Student: The target is a BON domain-containing protein from Dyella, possibly just one domain of it: MRLRMMAGLAIWVAGQALAFQAAPAPTHQAASQIHSSADAQLQASVRRAIANDASLSDAGHRVVVIVSDSAVVLRGRVQDDAEKSRIDMLVRSVSGVKEVTDELDVKQ

The starting binder is a nanobody: EVQLVESGGGLVQPGRSLTLSCAASGFTVSSYAMGWYRQAPGKQRELVAAINSKSTQYADSVKGRFTISRDNAKNSIYLQMNSLRPEDTALYYCAALDGVRNQMYWGQGTQVTVSS

This is the structural model for those sequences.
């Protein structure tokens, strides 16, 4: 019987029933973002490819990788045009990547 | 030694078509991620089209107009460019990525000029 607790929880509800409401609120925002186990695995693979490329600068190693539905968005500043193009093609070569949106900017 | 040699650039009128070719030597095109990049004066180099073993990818500005393809017998990739626009004017580069050594190779580029 859980109905009594909900009425009685109106006073302690600050902690527990509201916690369930708080969890759905982050879930509602996440509903517009598609993150799956496959997307998480793909993100890890992309990050590994970037990390394993010893020719990249510290900035190149710190680029932000966002994955949804096998599409990758790249954000951040990189050292020069050559590094931007290298990361762009490197990411496109990772198995499972179907689209890339290259939003990398070159430092001046 | 890896070499990429582009050809097929030129001056064409808007609305016309052009086919770029990239002949590869020193590796097999089916084994690498490859693509076409372009750079217009004063702009950053941008992807046009990419091809790997499983898929093709295109810049939004060329989707539906450009097609990348691969011919393993000729060890070449191609870019079919239809419905050309003045904003497609750029130096076009062939690129290949050796994912094992993380080494990227570039051709010298071929100029495409779309003008009346």
């Amino acid at each position: 019987m859980r109905l009594r607790m909900m009425a009685g929880l109106a006073i302690w509800v600050a902690g527990q029933a509201l916690a369930f409401q708080a969890a759905p609120a982050p879930t509602h925002q996440a509903a517009s973002q598609i993150h799956s186990s496959a997307d998480a695995q793909l993100q890890a693979s992309v990050r590994r490819a970037i990390a394993n490329d010893a020719s990249l600068s510290d900035a190149g190693h710190r680029v932000v990788v966002i994955v949804s539905d096998s599409a990758v968005v790249l954000r951040g500043r990189v050292q020069d045009d050559a590094e931007k193009s290298r990361i762009d093609m490197l990411v496109r070569s990772v198995s499972g990547v179907k689209e890339v949106t290259d939003e990398l900017d070159v430092k001046q | 030694e890896v070499q990429l040699v582009e050809s097929g650039g030129g001056l064409v009128q808007p609305g016309r078509s052009l086919t770029l070719s990239c002949a590869a030597s020193g590796f097999t095109v089916s084994s690498y991620a490859m693509g076409w990049y372009r750079q217009a004066p004063g702009k950053q180099r941008e992807l046009v089209a990419a091809i790997n073993s499983k898929s093709t990818q295109y810049a939004d500005s060329v989707k539906g107009r450009f097609t990348i393809s691969r011919d393993n017998a000729k060890n070449s990739i191609y870019l079919q460019m239809n419905s050309l626009r003045p904003e497609d004017t750029a130096l076009y580069y062939c690129a290949a990525l050796d994912g094992v050594r993380n080494q990227m190779y570039w051709g010298q580029g071929t100029q495409v000029t779309v003008s009346s």

Where is the site?

Tutor: It lies mainly along the target helix spanning D81 to S93, with nearby loop and strand residues. Every structure and binding outcome here comes from prediction, and none from measurement. Numbering runs sequentially along each chain, with no antibody scheme. Each design is compared with its parent, the best so far.

Student: What does S55R do in CDR2?

Tutor: It ranks lower, so the start remains the parent. Neither is placed reliably on the target, so contacts cannot explain the difference.

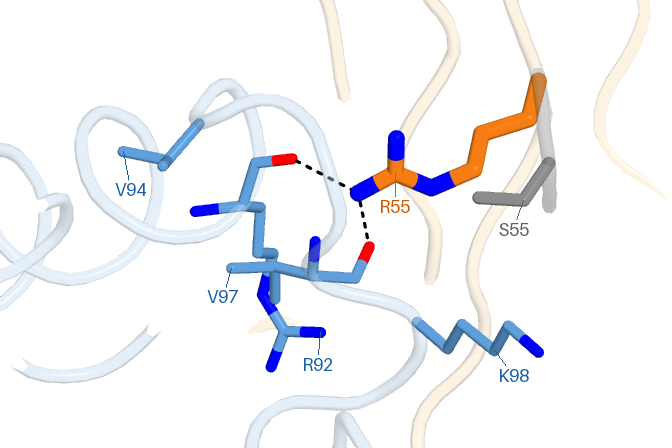
S55R near target R92, V94, V97 and K98, with the old side chain gray, the new one orange and target residues blue. Here and below, any dashes link polar atoms that lie close in one sampled model; the discussion ignores those that don't recur across predictions.

Student: And N52V, in the same loop?

Tutor: That comes out ahead and becomes the parent. The binder now has a credible placement, with V52 against target S93. A compact nonpolar side chain may suit that spot better than an amide.

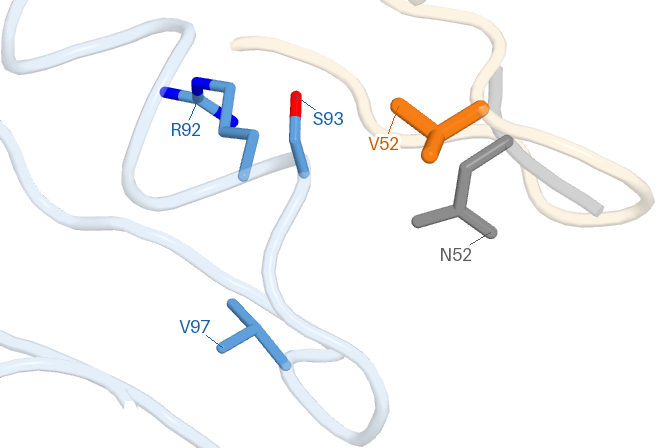
N52V beside target R92, S93 and V97.

Student: What about M34F+L97V, in CDR1 and CDR3?

Tutor: It is predicted to bind far worse. In the parent, M34 grazes target M89, while L97 rests on target M89 and L90. The variant has no dependable placement. Phenylalanine may crowd the fold or valine may fall short of this hydrophobic patch, but their effects cannot be separated.

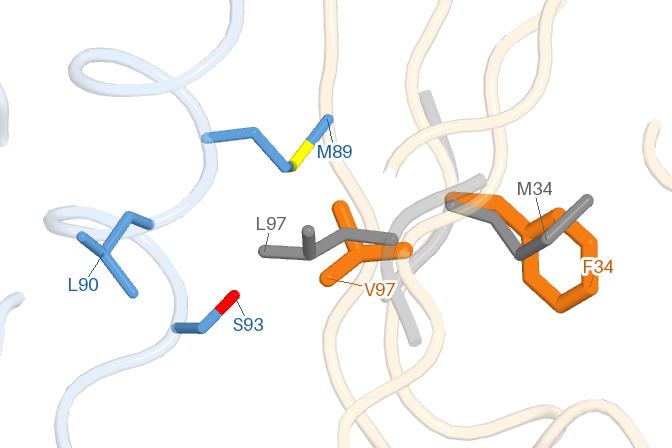
M34F+L97V laid onto the parent's pose, with target M89, L90 and S93.

Student: How does N102E+M104I fare in CDR3?

Tutor: It falls far behind in the prediction. The parent's N102 touches target D53 and hydrogen-bonds through its backbone to target R86, and M104 lies across target S85, R86 and M89. Afterwards the docking is uncertain. Glutamate might repel the aspartate, or branched isoleucine might fit poorly.

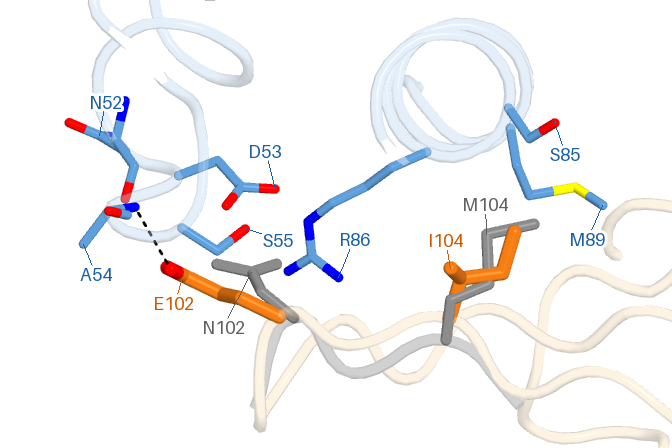
N102E+M104I with target D53, S85, R86 and M89.

Student: What happens with G35S in CDR1?

Tutor: The design ranks far lower. G35 just brushes target M89, and with serine no trustworthy pose remains. There may be no room for a side chain.

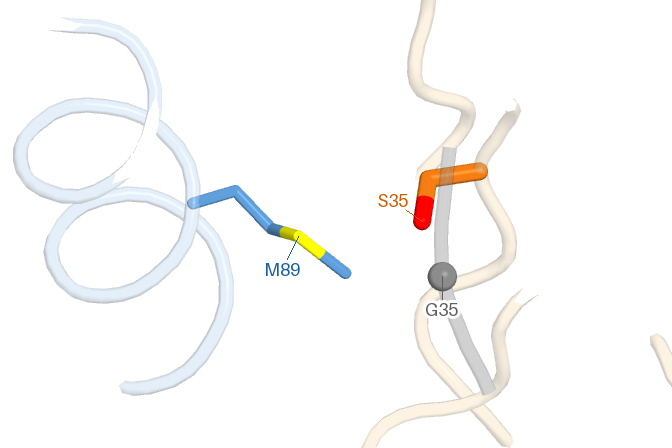
G35S next to target M89.

Student: And G99R+N102L in CDR3?

Tutor: The modelled interaction gets much stronger, and both changes carry forward. G99 has no consistent contact, whereas R99 lies against target S93 and hydrogen-bonds to its backbone. L102 keeps asparagine's contacts with target D53 and R86. The new contacts suggest a role for arginine, but this pair alone cannot assign credit.

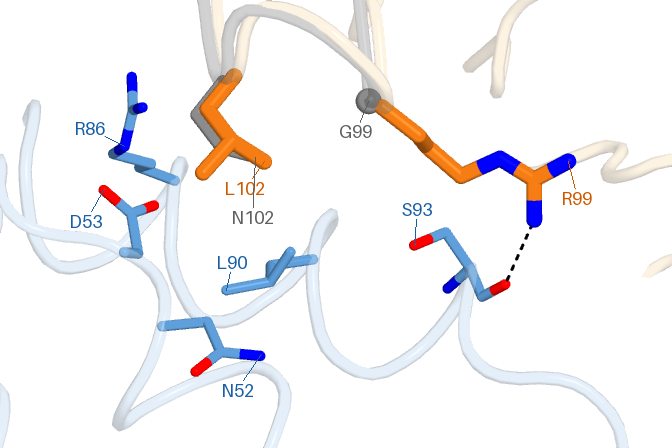
G99R+N102L with target D53, R86, L90 and S93.

Student: What if V52N puts asparagine back?

Tutor: It is predicted to impair binding. The binder's N52 trades valine's contact with target S93 for a hydrogen bond to the target's R92 backbone. Framework Y37 also loses its hold on target S85, and R99 its packing against target S93, suggesting a wider shift in the interface.

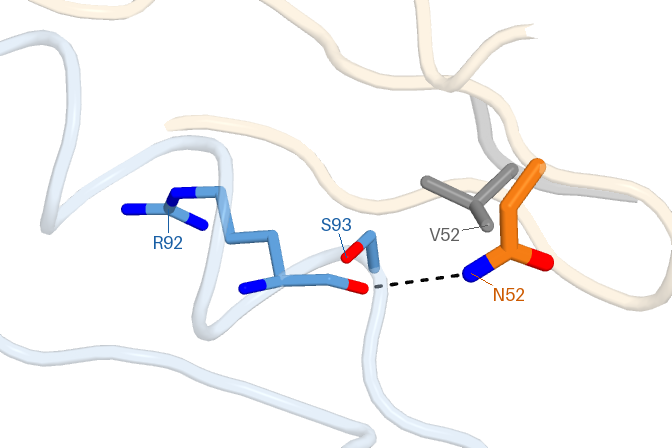
V52N beside target R92 and S93.

Student: How about M104Q?

Tutor: It ranks far lower. Of methionine's neighbours, target S85, R86 and M89, glutamine keeps only R86, and the binder's Y37 loses its hydrogen bond to the target's S85 backbone. The side chains are similar in length, so polarity is the likely problem.

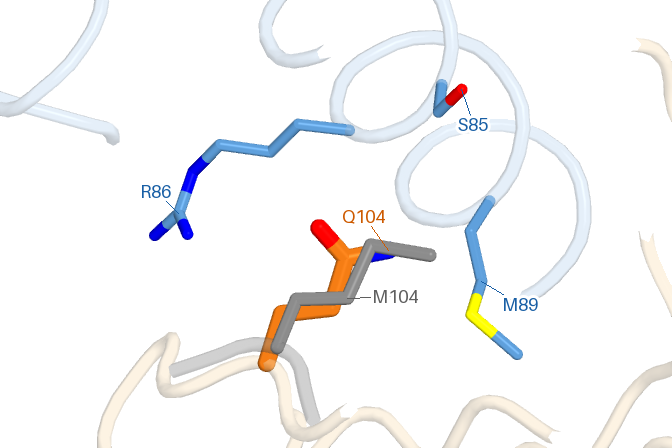
M104Q with target S85, R86 and M89.

Student: And A33L+L102H, in CDR1 and CDR3?

Tutor: Predicted binding is much worse. The parent's A33 meets target M89 and its L102 meets target D53, but the variant cannot be placed with confidence. Either the added bulk or the histidine ring could be responsible.

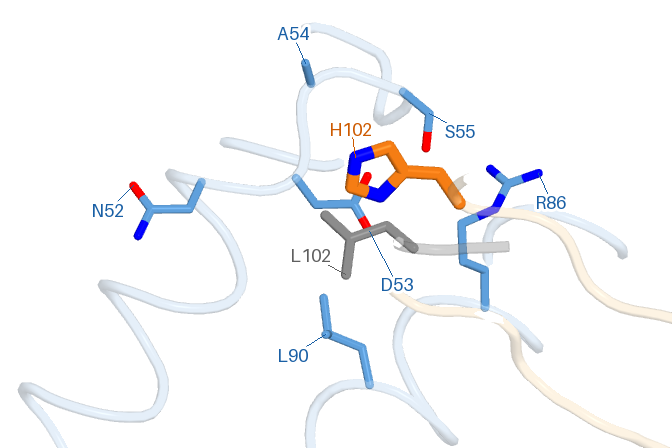
The L102H change with target N52, D53, R86 and L90.

Student: What does Q57G do in CDR2?

Tutor: It greatly weakens the modelled interaction. Q57 hydrogen-bonds to both the backbone and side chain of target R92, and lies against target R92 and K98. Glycine has no side chain to do this, and the pose becomes uncertain, so glutamine probably serves as an anchor.

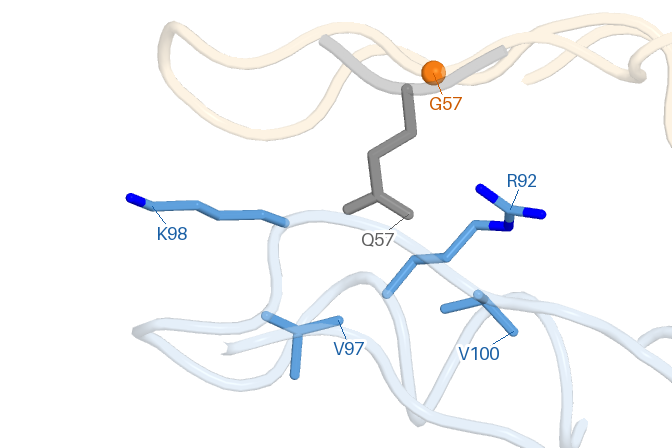
Q57G with target R92, V97, K98 and V100.

Student: What about L97D in CDR3?

Tutor: That comes out far behind. Aspartate forms a salt bridge with target R86 and still touches target M89, but loses target L90. The binder's R99 also lets go of target S93, and L102 of target D53. The charge pair apparently cannot repay the lost packing.

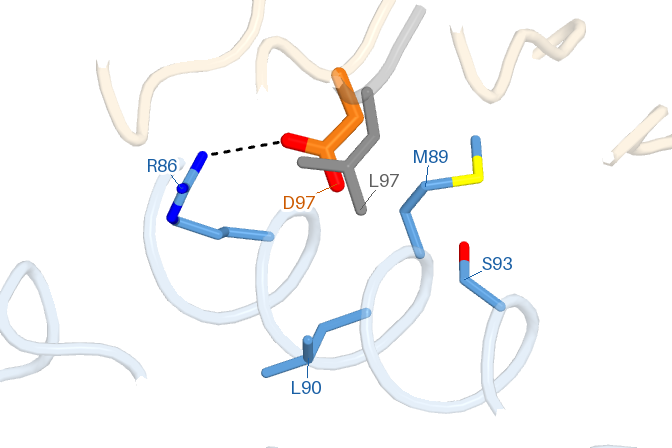
L97D among target R86, M89, L90 and S93.

Student: And L97M?

Tutor: It ranks about level, so the parent keeps leucine. Methionine covers the same target M89 and L90, suggesting that either hydrophobic side chain has enough reach.

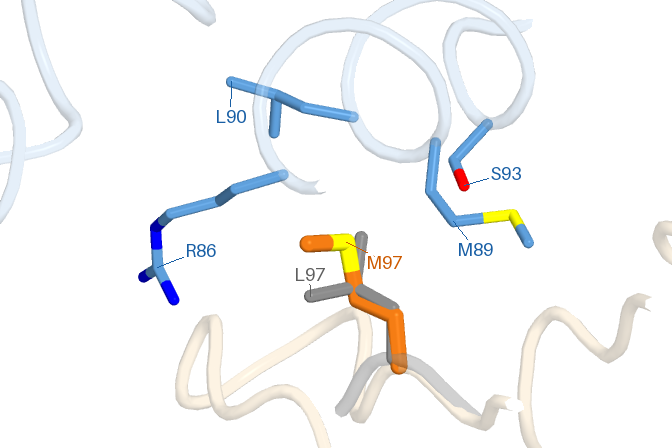
L97M among target R86, M89, L90 and S93.

Student: How does V52Q compare?

Tutor: It is predicted to bind worse. Glutamine keeps the contact with target S93 and adds a hydrogen bond to its backbone, so contacts alone do not explain this. As with asparagine, stripping water from an amide may cost more than the bond returns.

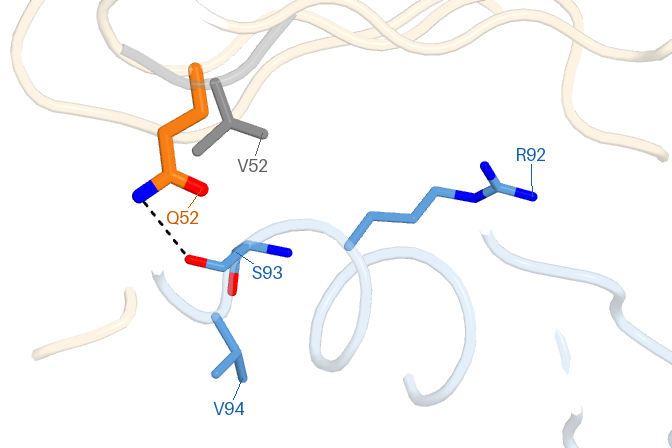
V52Q beside target R92, S93 and V94.

Student: What follows from R99A?

Tutor: The design ranks lower. Alanine only skims target S93 and loses the hydrogen bond to its backbone. This single change supports a contribution from arginine in the earlier pair, though it leaves the value of L102 open.

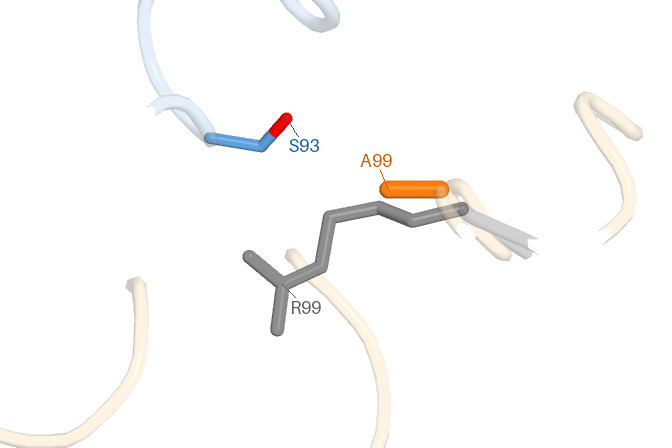
R99A next to target S93.

Student: And V52Y+M104N?

Tutor: Together they come out far behind in the prediction. The parent's V52 touches target S93 and its M104 spans target S85, R86 and M89, while the variant has no reliable pose. Tyrosine may be too large, or asparagine too short and polar.

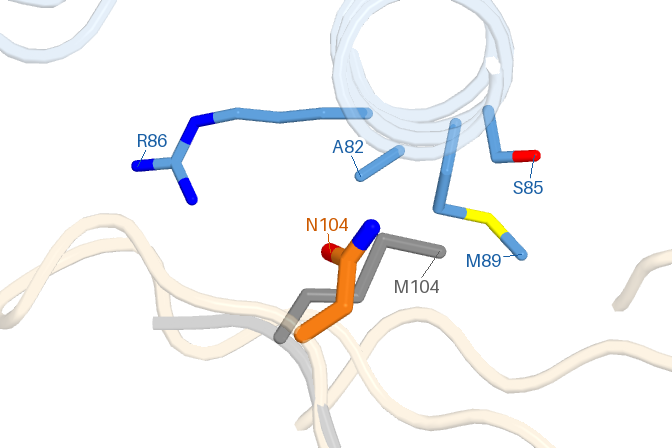
The M104N change laid onto the parent's pose, with target A82, S85, R86 and M89.

Student: What about M104L?

Tutor: It is predicted to improve binding and becomes the parent. Leucine keeps target R86 and M89 but leaves target S85. The binder's Y37 also leaves that serine and settles against target D88, while A33 loses target M89. Leucine may seat the helix better while keeping this position nonpolar.

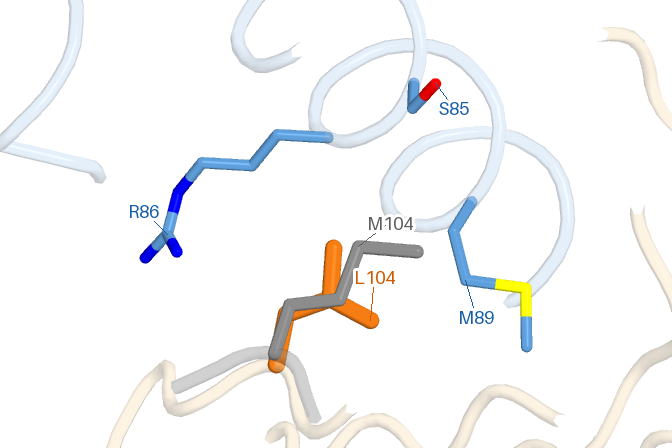
M104L with target S85, R86 and M89.

Student: And A33L alone?

Tutor: The modelled interaction gets much weaker. In this parent, A33 touches target S93. Leucine reaches target M89 and R92 as well, and the binder's A95 meets target M89, but V52 loses target S93. Despite the added contacts, the bulk seems to disturb the fit.

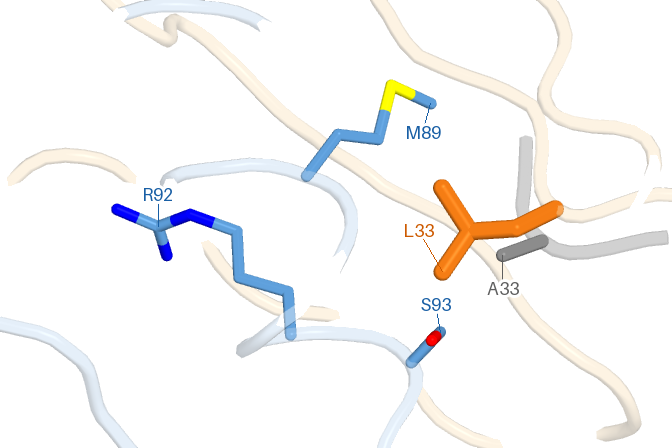
A33L with target M89, R92 and S93.

Student: Which design is best overall?

Tutor: The one carrying N52V+G99R+N102L+M104L, which ranks far above the start and has a confidently predicted interface: EVQLVESGGGLVQPGRSLTLSCAASGFTVSSYAMGWYRQAPGKQRELVAAIVSKSTQYADSVKGRFTISRDNAKNSIYLQMNSLRPEDTALYYCAALDRVRLQLYWGQGTQVTVSS

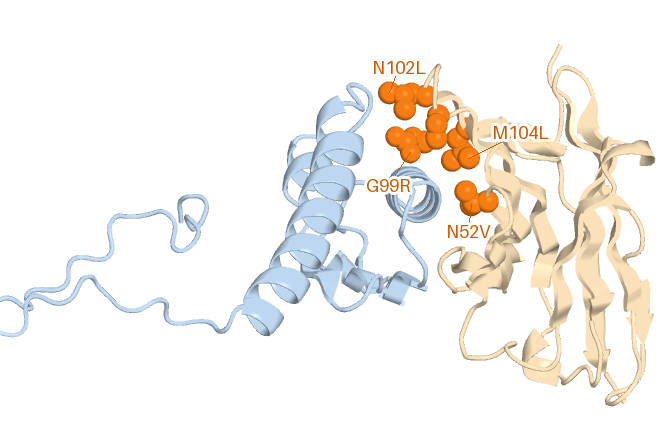
The final complex, with the target pale blue, the binder pale orange and side chains that differ from the start as orange spheres.

Student: What does this target want from a binder?

Tutor: The predictions favor nonpolar cover for the target helix around M89 and L90, with leucine or methionine at binder position 97 and leucine ahead of methionine at 104. Near target S93, they favor valine at binder position 52 and arginine at 99. The binder's Q57 supplies hydrogen bonds to target R92, and its positions 33 and 35 do best kept small.

The binder's L102 meets target D53 and R86, though its own benefit is not isolated. The framework also takes part, with Y37 on target D88 and M89, Q44 on target K84, L47 on target R92 and W106 on target S85, but no design varies these.

In the binder, the predictions argue against amides at 52, glutamine at 104, aspartate at 97, added bulk at 33 or 35, and trimming 57 or 99. They favor preserving a close nonpolar fit over trading it for a new hydrogen bond or salt bridge.